# Reading a nanobody interface on a Sphingobium LprI-like protein

The target is a Sphingobium protein containing a lysozyme inhibitor LprI-like N-terminal domain, possibly represented here by just one domain.

Target sequence: MPVSAYAASCDAPRNGFDNVYCFAKVYMDLDRQLNENYVALMKLLNPAQKQVLRDGQRGWIAARDKQCYRSEGNSNAVNIDCALSTTRGRIQFLSDRLAECRGTGCNLSKLGRVGDS

The binder is a 113-residue nanobody, numbered sequentially rather than by an antibody scheme.

Starting sequence: QVQLQESGGGLVQPGGSLRLSCAASGTISSIPLMGWYRQAPGKERELVASITRGGSAGYAESVEGRFTISRDNVKNTLYLQMNSLKPEDTAMYYCRDILGTSWGQGTQVTVSS

Folding the sequences together gives this model.
Amino acid sequence: MPVSAYAASCDAPRNGFDNVYCFAKVYMDLDRQLNENYVALMKLLNPAQKQVLRDGQRGWIAARDKQCYRSEGNSNAVNIDCALSTTRGRIQFLSDRLAECRGTGCNLSKLGRVGDS
Amino acid sequence: QVQLQESGGGLVQPGGSLRLSCAASGTISSIPLMGWYRQAPGKERELVASITRGGSAGYAESVEGRFTISRDNVKNTLYLQMNSLKPEDTAMYYCRDILGTSWGQGTQVTVSS
Repeated sequence: MPVSAYAASCDAPRNGFDNVYCFAKVYMDLDRQLNENYVALMKLLNPAQKQVLRDGQRGWIAARDKQCYRSEGNSNAVNIDCALSTTRGRIQFLSDRLAECRGTGCNLSKLGRVGDS
Repeated sequence: QVQLQESGGGLVQPGGSLRLSCAASGTISSIPLMGWYRQAPGKERELVASITRGGSAGYAESVEGRFTISRDNVKNTLYLQMNSLKPEDTAMYYCRDILGTSWGQGTQVTVSS
């Protein structure tokens, strides 16, 4: 019944590696969801719109890295909560655009946005 | 986005050693957290070793004492030295910026007699 000794203890991380392992496991699932939404949305767009979304996504990655790779306090640290939160927000952003495209029509005015909204 | 390419896998006997390499198309010295993952057939990918920009390394319990992660910022290369290999280490191995958005092709490690 214990979910497991198979993984680093994510219920009670014992050290820095356990924290990184647990983050990496959660992030890997979020990254998969992000990619699934991105690919699905891309399939509904014409070439010019695809470029807008692609540029927006690259901009979002850059903005997340700048926000979450903090040198202050721990010069080599990643702010794990920041990375998870911003990625969840982007998953939702893409999901909203996808739902619009599958519904009454794509909301192209937001397609190139870098921010959360 | 830095592109990463894995190499160095192969077939080895139990107890053998391999050194995996991860070549980068760009500068890795600015990447704060890199790691090696592995995926055995039918299993999820799992992080087995991590290293910070400053060189602080960490390992999954299953490989600690046998695997050593290192990075060479001059050569833009991440390494995984794998010693005392066991059949359970058989997997496709991937290097990654842990906050990255893509995966390389990986390099296959097969440990069998």

The target site combines a helical face, including Val20, Phe23, Tyr27 and Arg64, with strands carrying Tyr69, Asn76 and Val78. Every structure and outcome here is a computed prediction, not a lab measurement. Each variant changes the binder and is compared with the baseline, the best design so far.

## 1. Ala57→Val

Problem: Is the Ala57→Val variant predicted to bind more tightly than the baseline?

Solution: No, less tightly. Ala57, in CDR2, has no steady contact with the target, and the variant cannot be placed reliably. The contacts don't explain the loss.

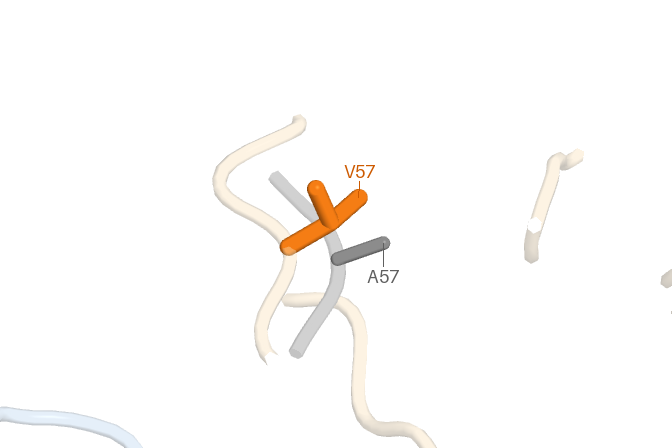
Ala57→Val, with old side chains gray, new ones orange and target residues blue throughout, though none is near enough to draw here. These views use one predicted model apiece and draw its polar contacts as dashes; the text counts only contacts that most of the models share.

## 2. Pro32→Trp

Problem: Sort Pro32→Trp by predicted binding: stronger, weaker or no change.

Solution: Much weaker, in the model. Pro32, in CDR1, rests against target Tyr69 and Val78, whereas the tryptophan variant finds no convincing pose. The large indole may not fit where the compact proline ring does.

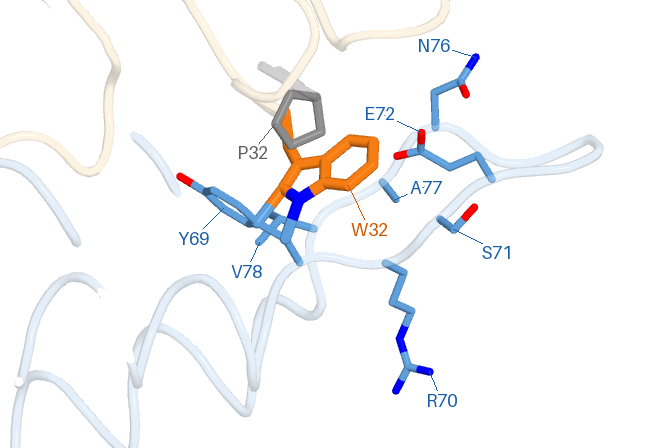
Pro32→Trp beside target Tyr69, Asn76 and Val78.

## 3. Gly100→Ser

Problem: Consider Gly100→Ser. Does it raise, lower or preserve predicted binding?

Solution: It lowers it. Gly100, in CDR3, only grazes target Tyr27 and Asp31, and with serine the placement becomes uncertain. Glycine may allow a backbone shape that other residues resist.

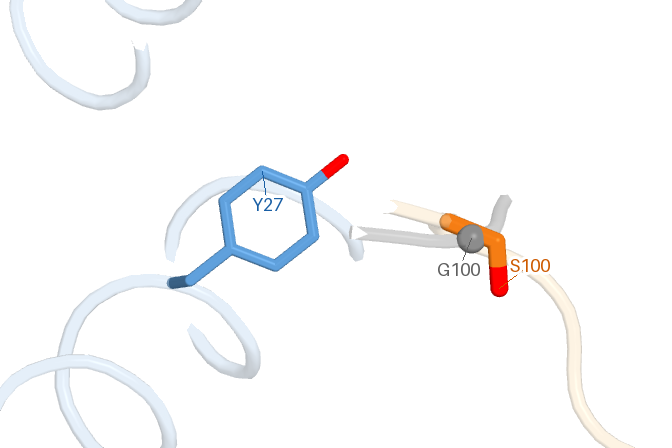
Gly100→Ser overlaid on the earlier pose, near target Tyr27.

## 4. Ser50→Gln

Problem: Does Ser50→Gln compromise predicted recognition of the target?

Solution: Yes, severely. Ser50, in CDR2, brushes target Phe17 and Val20, and the glutamine variant has no dependable binding mode. There may be too little room for the longer side chain.

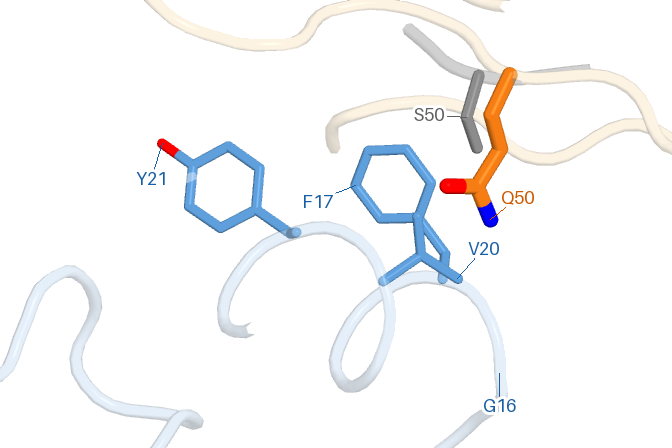
Ser50→Gln near target Phe17, Val20 and Tyr21.

## 5. Thr52→Tyr + Arg53→Gln + Leu99→Met

Problem: Going by the prediction, would I regret ordering Thr52→Tyr + Arg53→Gln + Leu99→Met?

Solution: No, modelled binding improves, and this becomes the baseline. In CDR2, Thr52 and Arg53 hardly reach target Asn76. Tyr52 now lies against Ala77 and Val78 and hydrogen-bonds to the Val78 backbone, while Gln53 stays peripheral. In CDR3, Met99 keeps leucine's packing with target Tyr27, Tyr69, Val78 and Ala83 and adds Arg64, but loses Phe23 and a backbone hydrogen bond to Tyr27.

The pose shifts, giving binder Ser29 and Ser30 hydrogen bonds to target Asn74 and Asn76, while binder Glu44 loses its salt bridge to Lys25. Closer engagement of the strands may help, but no single change can take the credit.

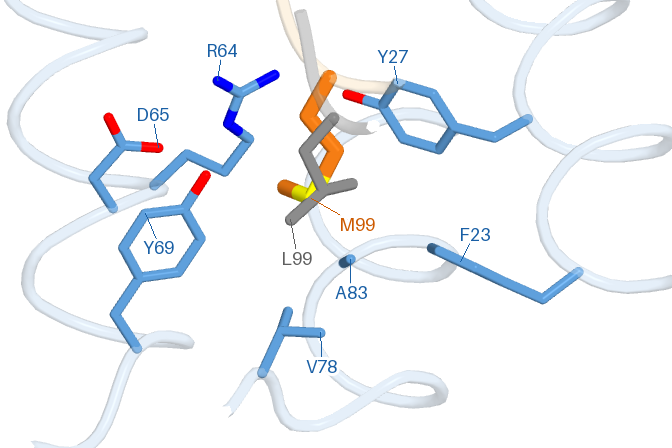
Leu99→Met among target Phe23, Tyr27, Arg64, Tyr69 and Val78.

## 6. Ser29→Tyr

Problem: Relative to the baseline, is Ser29→Tyr a tighter or looser predicted binder?

Solution: Looser. Ser29, in CDR1, hydrogen-bonds to the backbone of target Asn74, but tyrosine finds no lasting partner. The pose moves, restoring the Glu44 salt bridge but breaking binder Ser30's bond to target Asn76. A short hydroxyl side chain seems better suited to this loop.

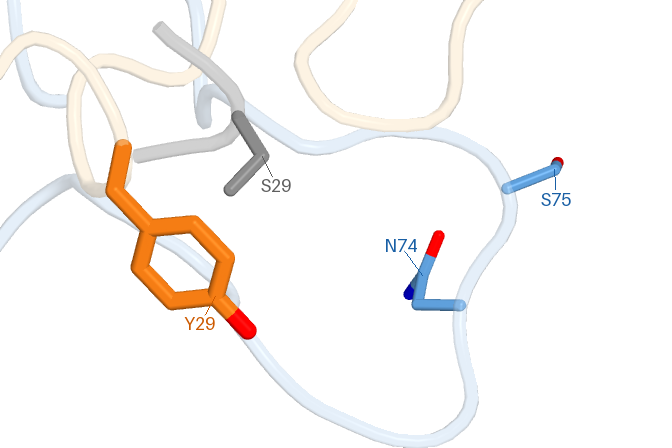
Ser29→Tyr near target Asn74 and Ser75.

## 7. Ile98→Leu

Problem: Does Ile98→Leu bind more tightly than the baseline in the model?

Solution: No, less tightly. Ile98, in CDR3, contacts target Ala24 and Tyr27, while leucine keeps only Ala24. These residues are the same size, so shape may matter: leucine branches farther from the backbone.

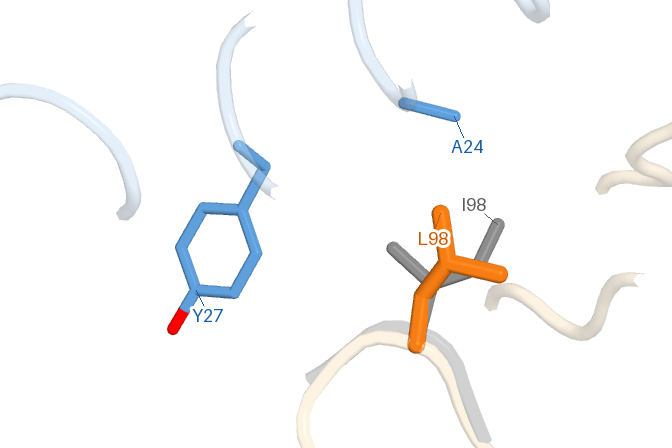
Ile98→Leu beside target Ala24 and Tyr27.

## 8. Ser50→Ile

Problem: Where does Ser50→Ile belong: stronger predicted binder, weaker or unchanged?

Solution: Weaker. Isoleucine turns serine's glancing contact into packing against target Phe17 and Val20. However, binder Ser29 and Tyr52 lose their hydrogen bonds to the target backbone. As with glutamine, extra bulk here may disturb the wider fit.

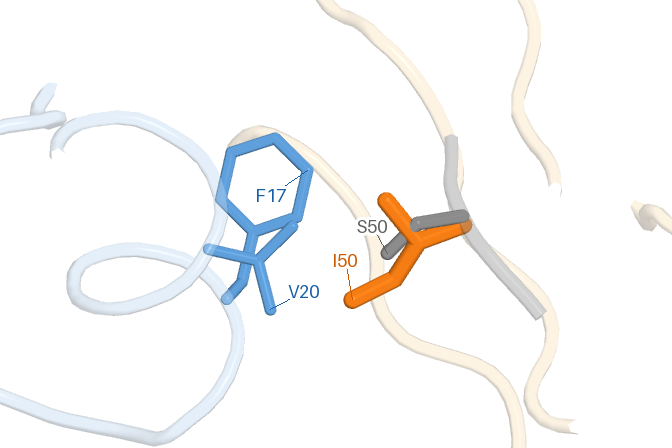
Ser50→Ile near target Phe17 and Val20, with the old binder overlaid on the new pose.

## 9. Ser30→Asp

Problem: Does Ser30→Asp raise, lower or preserve computed binding?

Solution: It lowers it. The backbone of Ser30, in CDR1, hydrogen-bonds to target Asn76, whereas aspartate merely skims Tyr69. Neighboring Ser29 also loses its bond to Asn74, suggesting that the carboxylate unsettles this stretch of the loop.

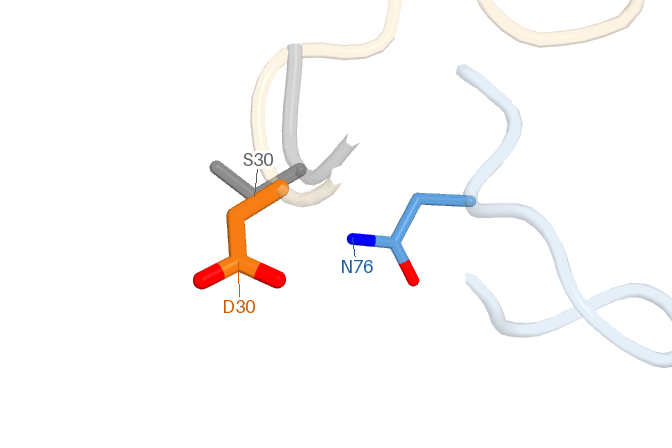
Ser30→Asp beside target Asn76.

## 10. Ile98→Val

Problem: Is Ile98→Val expected to compromise recognition?

Solution: No, predicted recognition improves, making this the baseline. Valine keeps target Ala24 and drops Tyr27, just as leucine does, so the contacts cannot explain their opposite outcomes. Perhaps the position favors isoleucine's branching at the beta carbon, which valine supplies with less bulk.

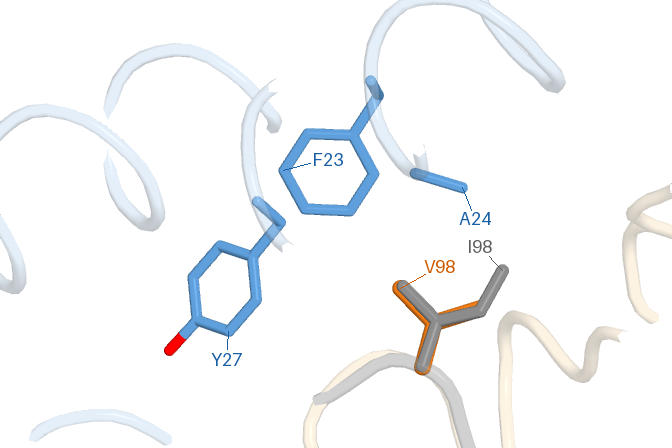
Ile98→Val beside target Phe23, Ala24 and Tyr27.

## 11. Ser29→Tyr

Problem: With Val98 in place, would the model make me regret ordering Ser29→Tyr?

Solution: Probably, since predicted binding gets worse. Serine's hydrogen bond to the backbone of target Asn74 gives way to one between the Tyr29 backbone and Asn76. The ring itself gains no packing, which again suggests its bulk buys nothing.

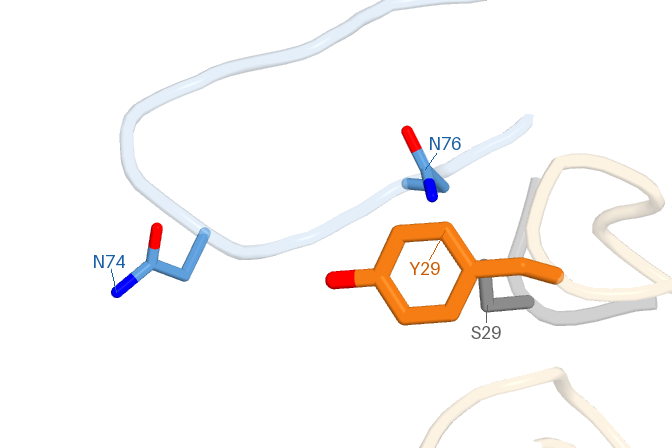
Ser29→Tyr near target Asn74 and Asn76.

## 12. Leu33→Tyr

Problem: Is Leu33→Tyr modelled as tighter or looser than the baseline?

Solution: Tighter, and the change is carried forward. Leu33, in CDR1, packs against target Phe23 alone, while tyrosine also reaches Val20, Val78 and Ile80. Its broad ring appears to fill a hydrophobic patch between helix and strand. Binder Tyr52 loses its bond to target Val78, but Gln53 gains one to the Asn76 backbone, and Ser50 and Val98 settle against Val20 and Phe23 respectively.

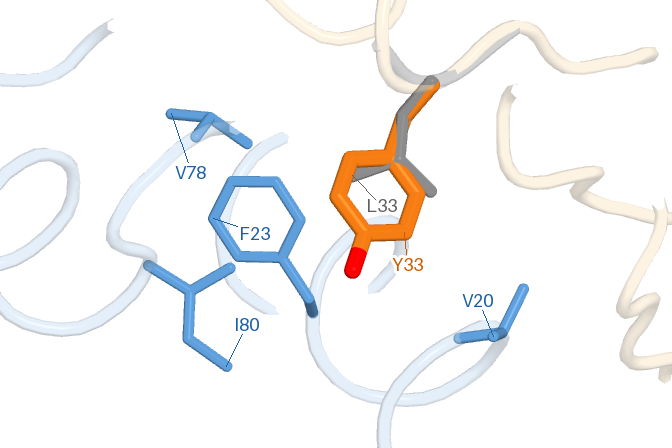
Leu33→Tyr among target Val20, Phe23, Val78 and Ile80.

## 13. Tyr59→Trp

Problem: Should we expect Tyr59→Trp to bind more tightly than the baseline?

Solution: No, about as tightly in the model, so the baseline stays. Tyr59, in CDR2, only brushes target Tyr21. Tryptophan leans on Phe17, but this added packing brings no clear benefit.

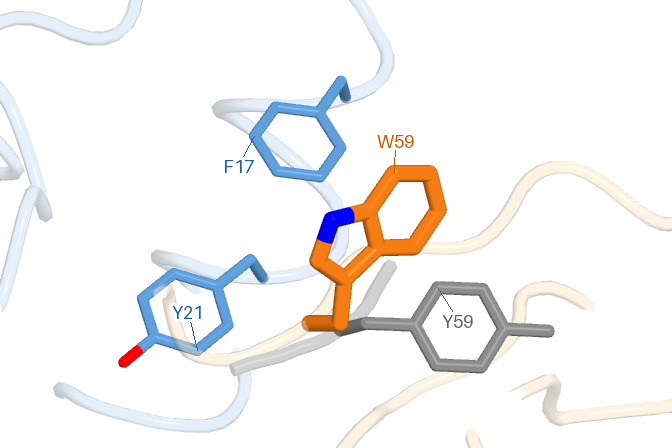
Tyr59→Trp near target Phe17 and Tyr21.

## 14. Tyr59→Ser

Problem: Which predicted bin fits Tyr59→Ser: stronger, weaker or no change?

Solution: Essentially no change, and Tyr59 stays. Serine grazes target Ala7 and Tyr21, and binder Ser50 stops packing against Val20. With large and small residues both tolerated, position 59 seems to contribute little.

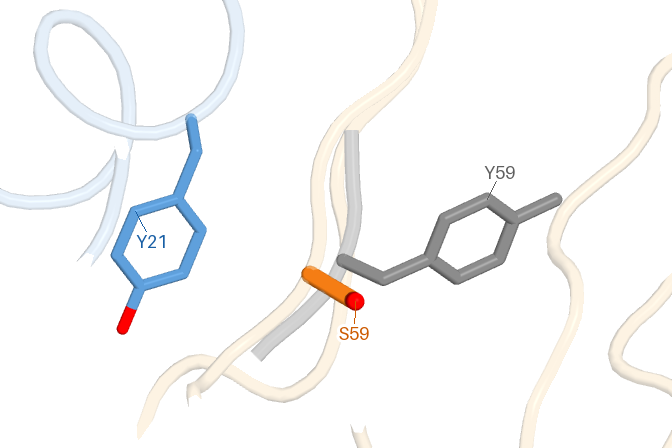
Tyr59→Ser near target Tyr21.

## 15. Ile51→Val

Problem: Consider Ile51→Val. Is predicted binding raised, lowered or preserved?

Solution: Roughly preserved, so the baseline stands. Either side chain at this CDR2 position makes only marginal contact with target Val20, so trimming a carbon probably leaves the interface undisturbed.

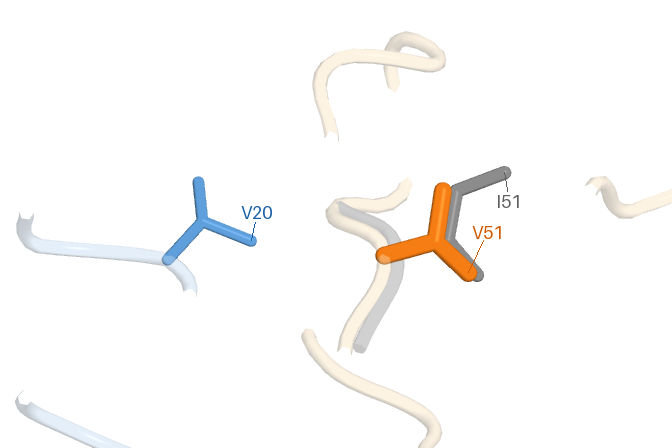
Ile51→Val near target Val20.

## 16. Met99→Asp

Problem: Does Met99→Asp compromise recognition in the model?

Solution: Yes, predicted recognition falls sharply. Met99 now nestles among target Phe23, Tyr27, Arg64, Tyr69, Val78 and Ala83, while the aspartate variant yields no trustworthy pose. Burying a short, charged side chain in this largely hydrophobic pocket is probably costly, even with Arg64 nearby.

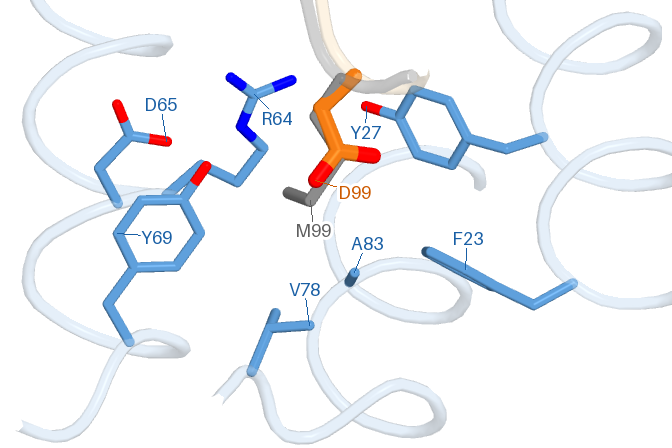
Met99→Asp overlaid on the earlier pose, among target Phe23, Tyr27, Arg64 and Tyr69.

## 17. Gly100→Arg

Problem: On predicted binding, is Gly100→Arg an order I'd regret?

Solution: Probably, as modelled binding worsens. Where glycine hardly meets target Asp31, arginine forms a salt bridge with Asp65 but also approaches the positive Arg64. Binder Thr101 trades target Ile61 for Asp31, and Gln53 loses its hydrogen bond to Ser75. Repulsion may contribute, but neutral serine also fares worse, hinting that glycine itself matters.

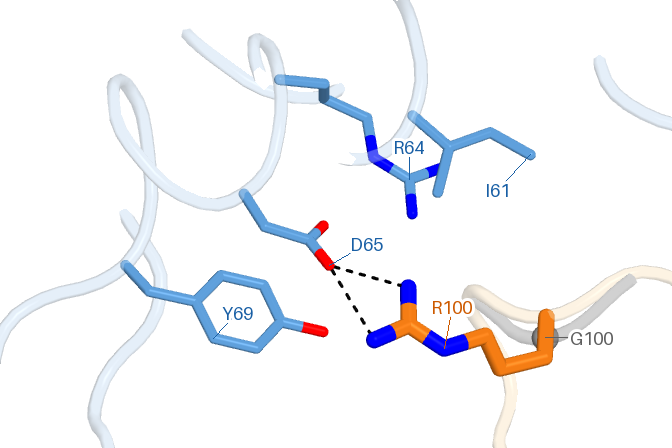
Gly100→Arg near target Ile61, Arg64 and Asp65.

## 18. Tyr33→Lys

Problem: Is the Tyr33→Lys variant predicted to be tighter or looser than the baseline?

Solution: Far looser. Tyrosine covers target Val20, Phe23, Val78 and Ile80, whereas the lysine variant cannot be positioned with confidence. This nonpolar patch accepts leucine and favors tyrosine, but probably offers nothing to offset a buried charge.

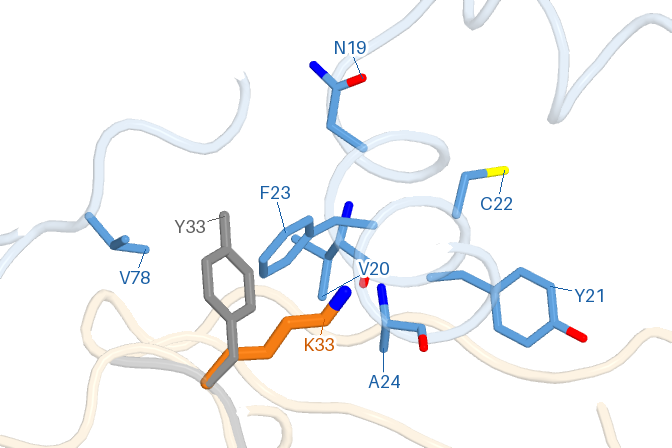
Tyr33→Lys overlaid on the earlier pose, near target Val20, Phe23 and Val78.

## 19. Pro32→Tyr + Tyr52→Leu + Gly58→Arg

Problem: Is Pro32→Tyr + Tyr52→Leu + Gly58→Arg predicted to bind more tightly than the baseline?

Solution: No, much less tightly. Tyr32 contacts target Ala77 and Val78, giving up proline's Tyr69 and Asn76. In CDR2, light contacts become firmer: Leu52 meets target Phe17, and Arg58 packs against Phe17 and Tyr21 and forms a salt bridge with Asp18.

Yet the pose shifts, pulling binder Tyr33 off target Val78 and Ile80 and breaking Ser50's hydrogen bond to the Val20 backbone. Those losses may outweigh the gains, though the blame cannot be assigned to one change.

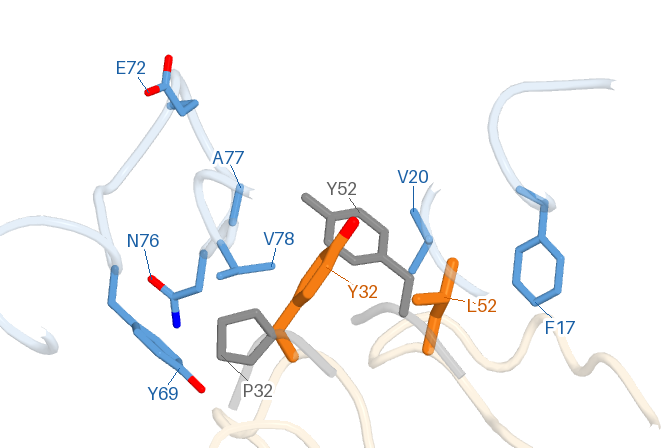
Pro32→Tyr + Tyr52→Leu near target Phe17, Tyr69, Ala77 and Val78.

## What this target wants

The best design is variant 12, carrying Leu33→Tyr + Thr52→Tyr + Arg53→Gln + Ile98→Val + Leu99→Met. It is predicted to bind far better than the start, with a confidently modelled interface.

Final sequence: QVQLQESGGGLVQPGGSLRLSCAASGTISSIPYMGWYRQAPGKERELVASIYQGGSAGYAESVEGRFTISRDNVKNTLYLQMNSLKPEDTAMYYCRDVMGTSWGQGTQVTVSS

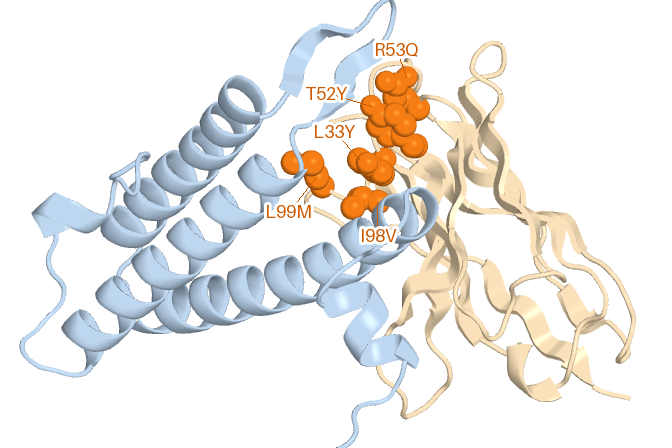
The final complex, with the target pale blue, the binder pale orange and side chains that differ from the start as orange spheres.

The predictions favor a hydrophobic core: an aromatic binder residue at 33 spanning target Val20, Phe23, Val78 and Ile80, a small beta-branched one at 98 against the helix, and a nonpolar one such as methionine at 99, between Tyr27 and Tyr69.

Around that core, they favor keeping the binder's Pro32, Gly100 and small serines at 29, 30 and 50. Binder Gln53 hydrogen-bonds to target Glu72, Ser75 and Asn76, Arg96 pairs with Asp31, and framework Tyr37 and Leu47 cover the helical face, although these contributions are never isolated. Positions 51 and 59 tolerate the changes tried.

The predictions argue against charge at 33 or 99, aspartate at 30, and added bulk at 29, 32, 50, 57 or 100. They favor preserving the central fit over gaining a salt bridge or extra packing at its edge.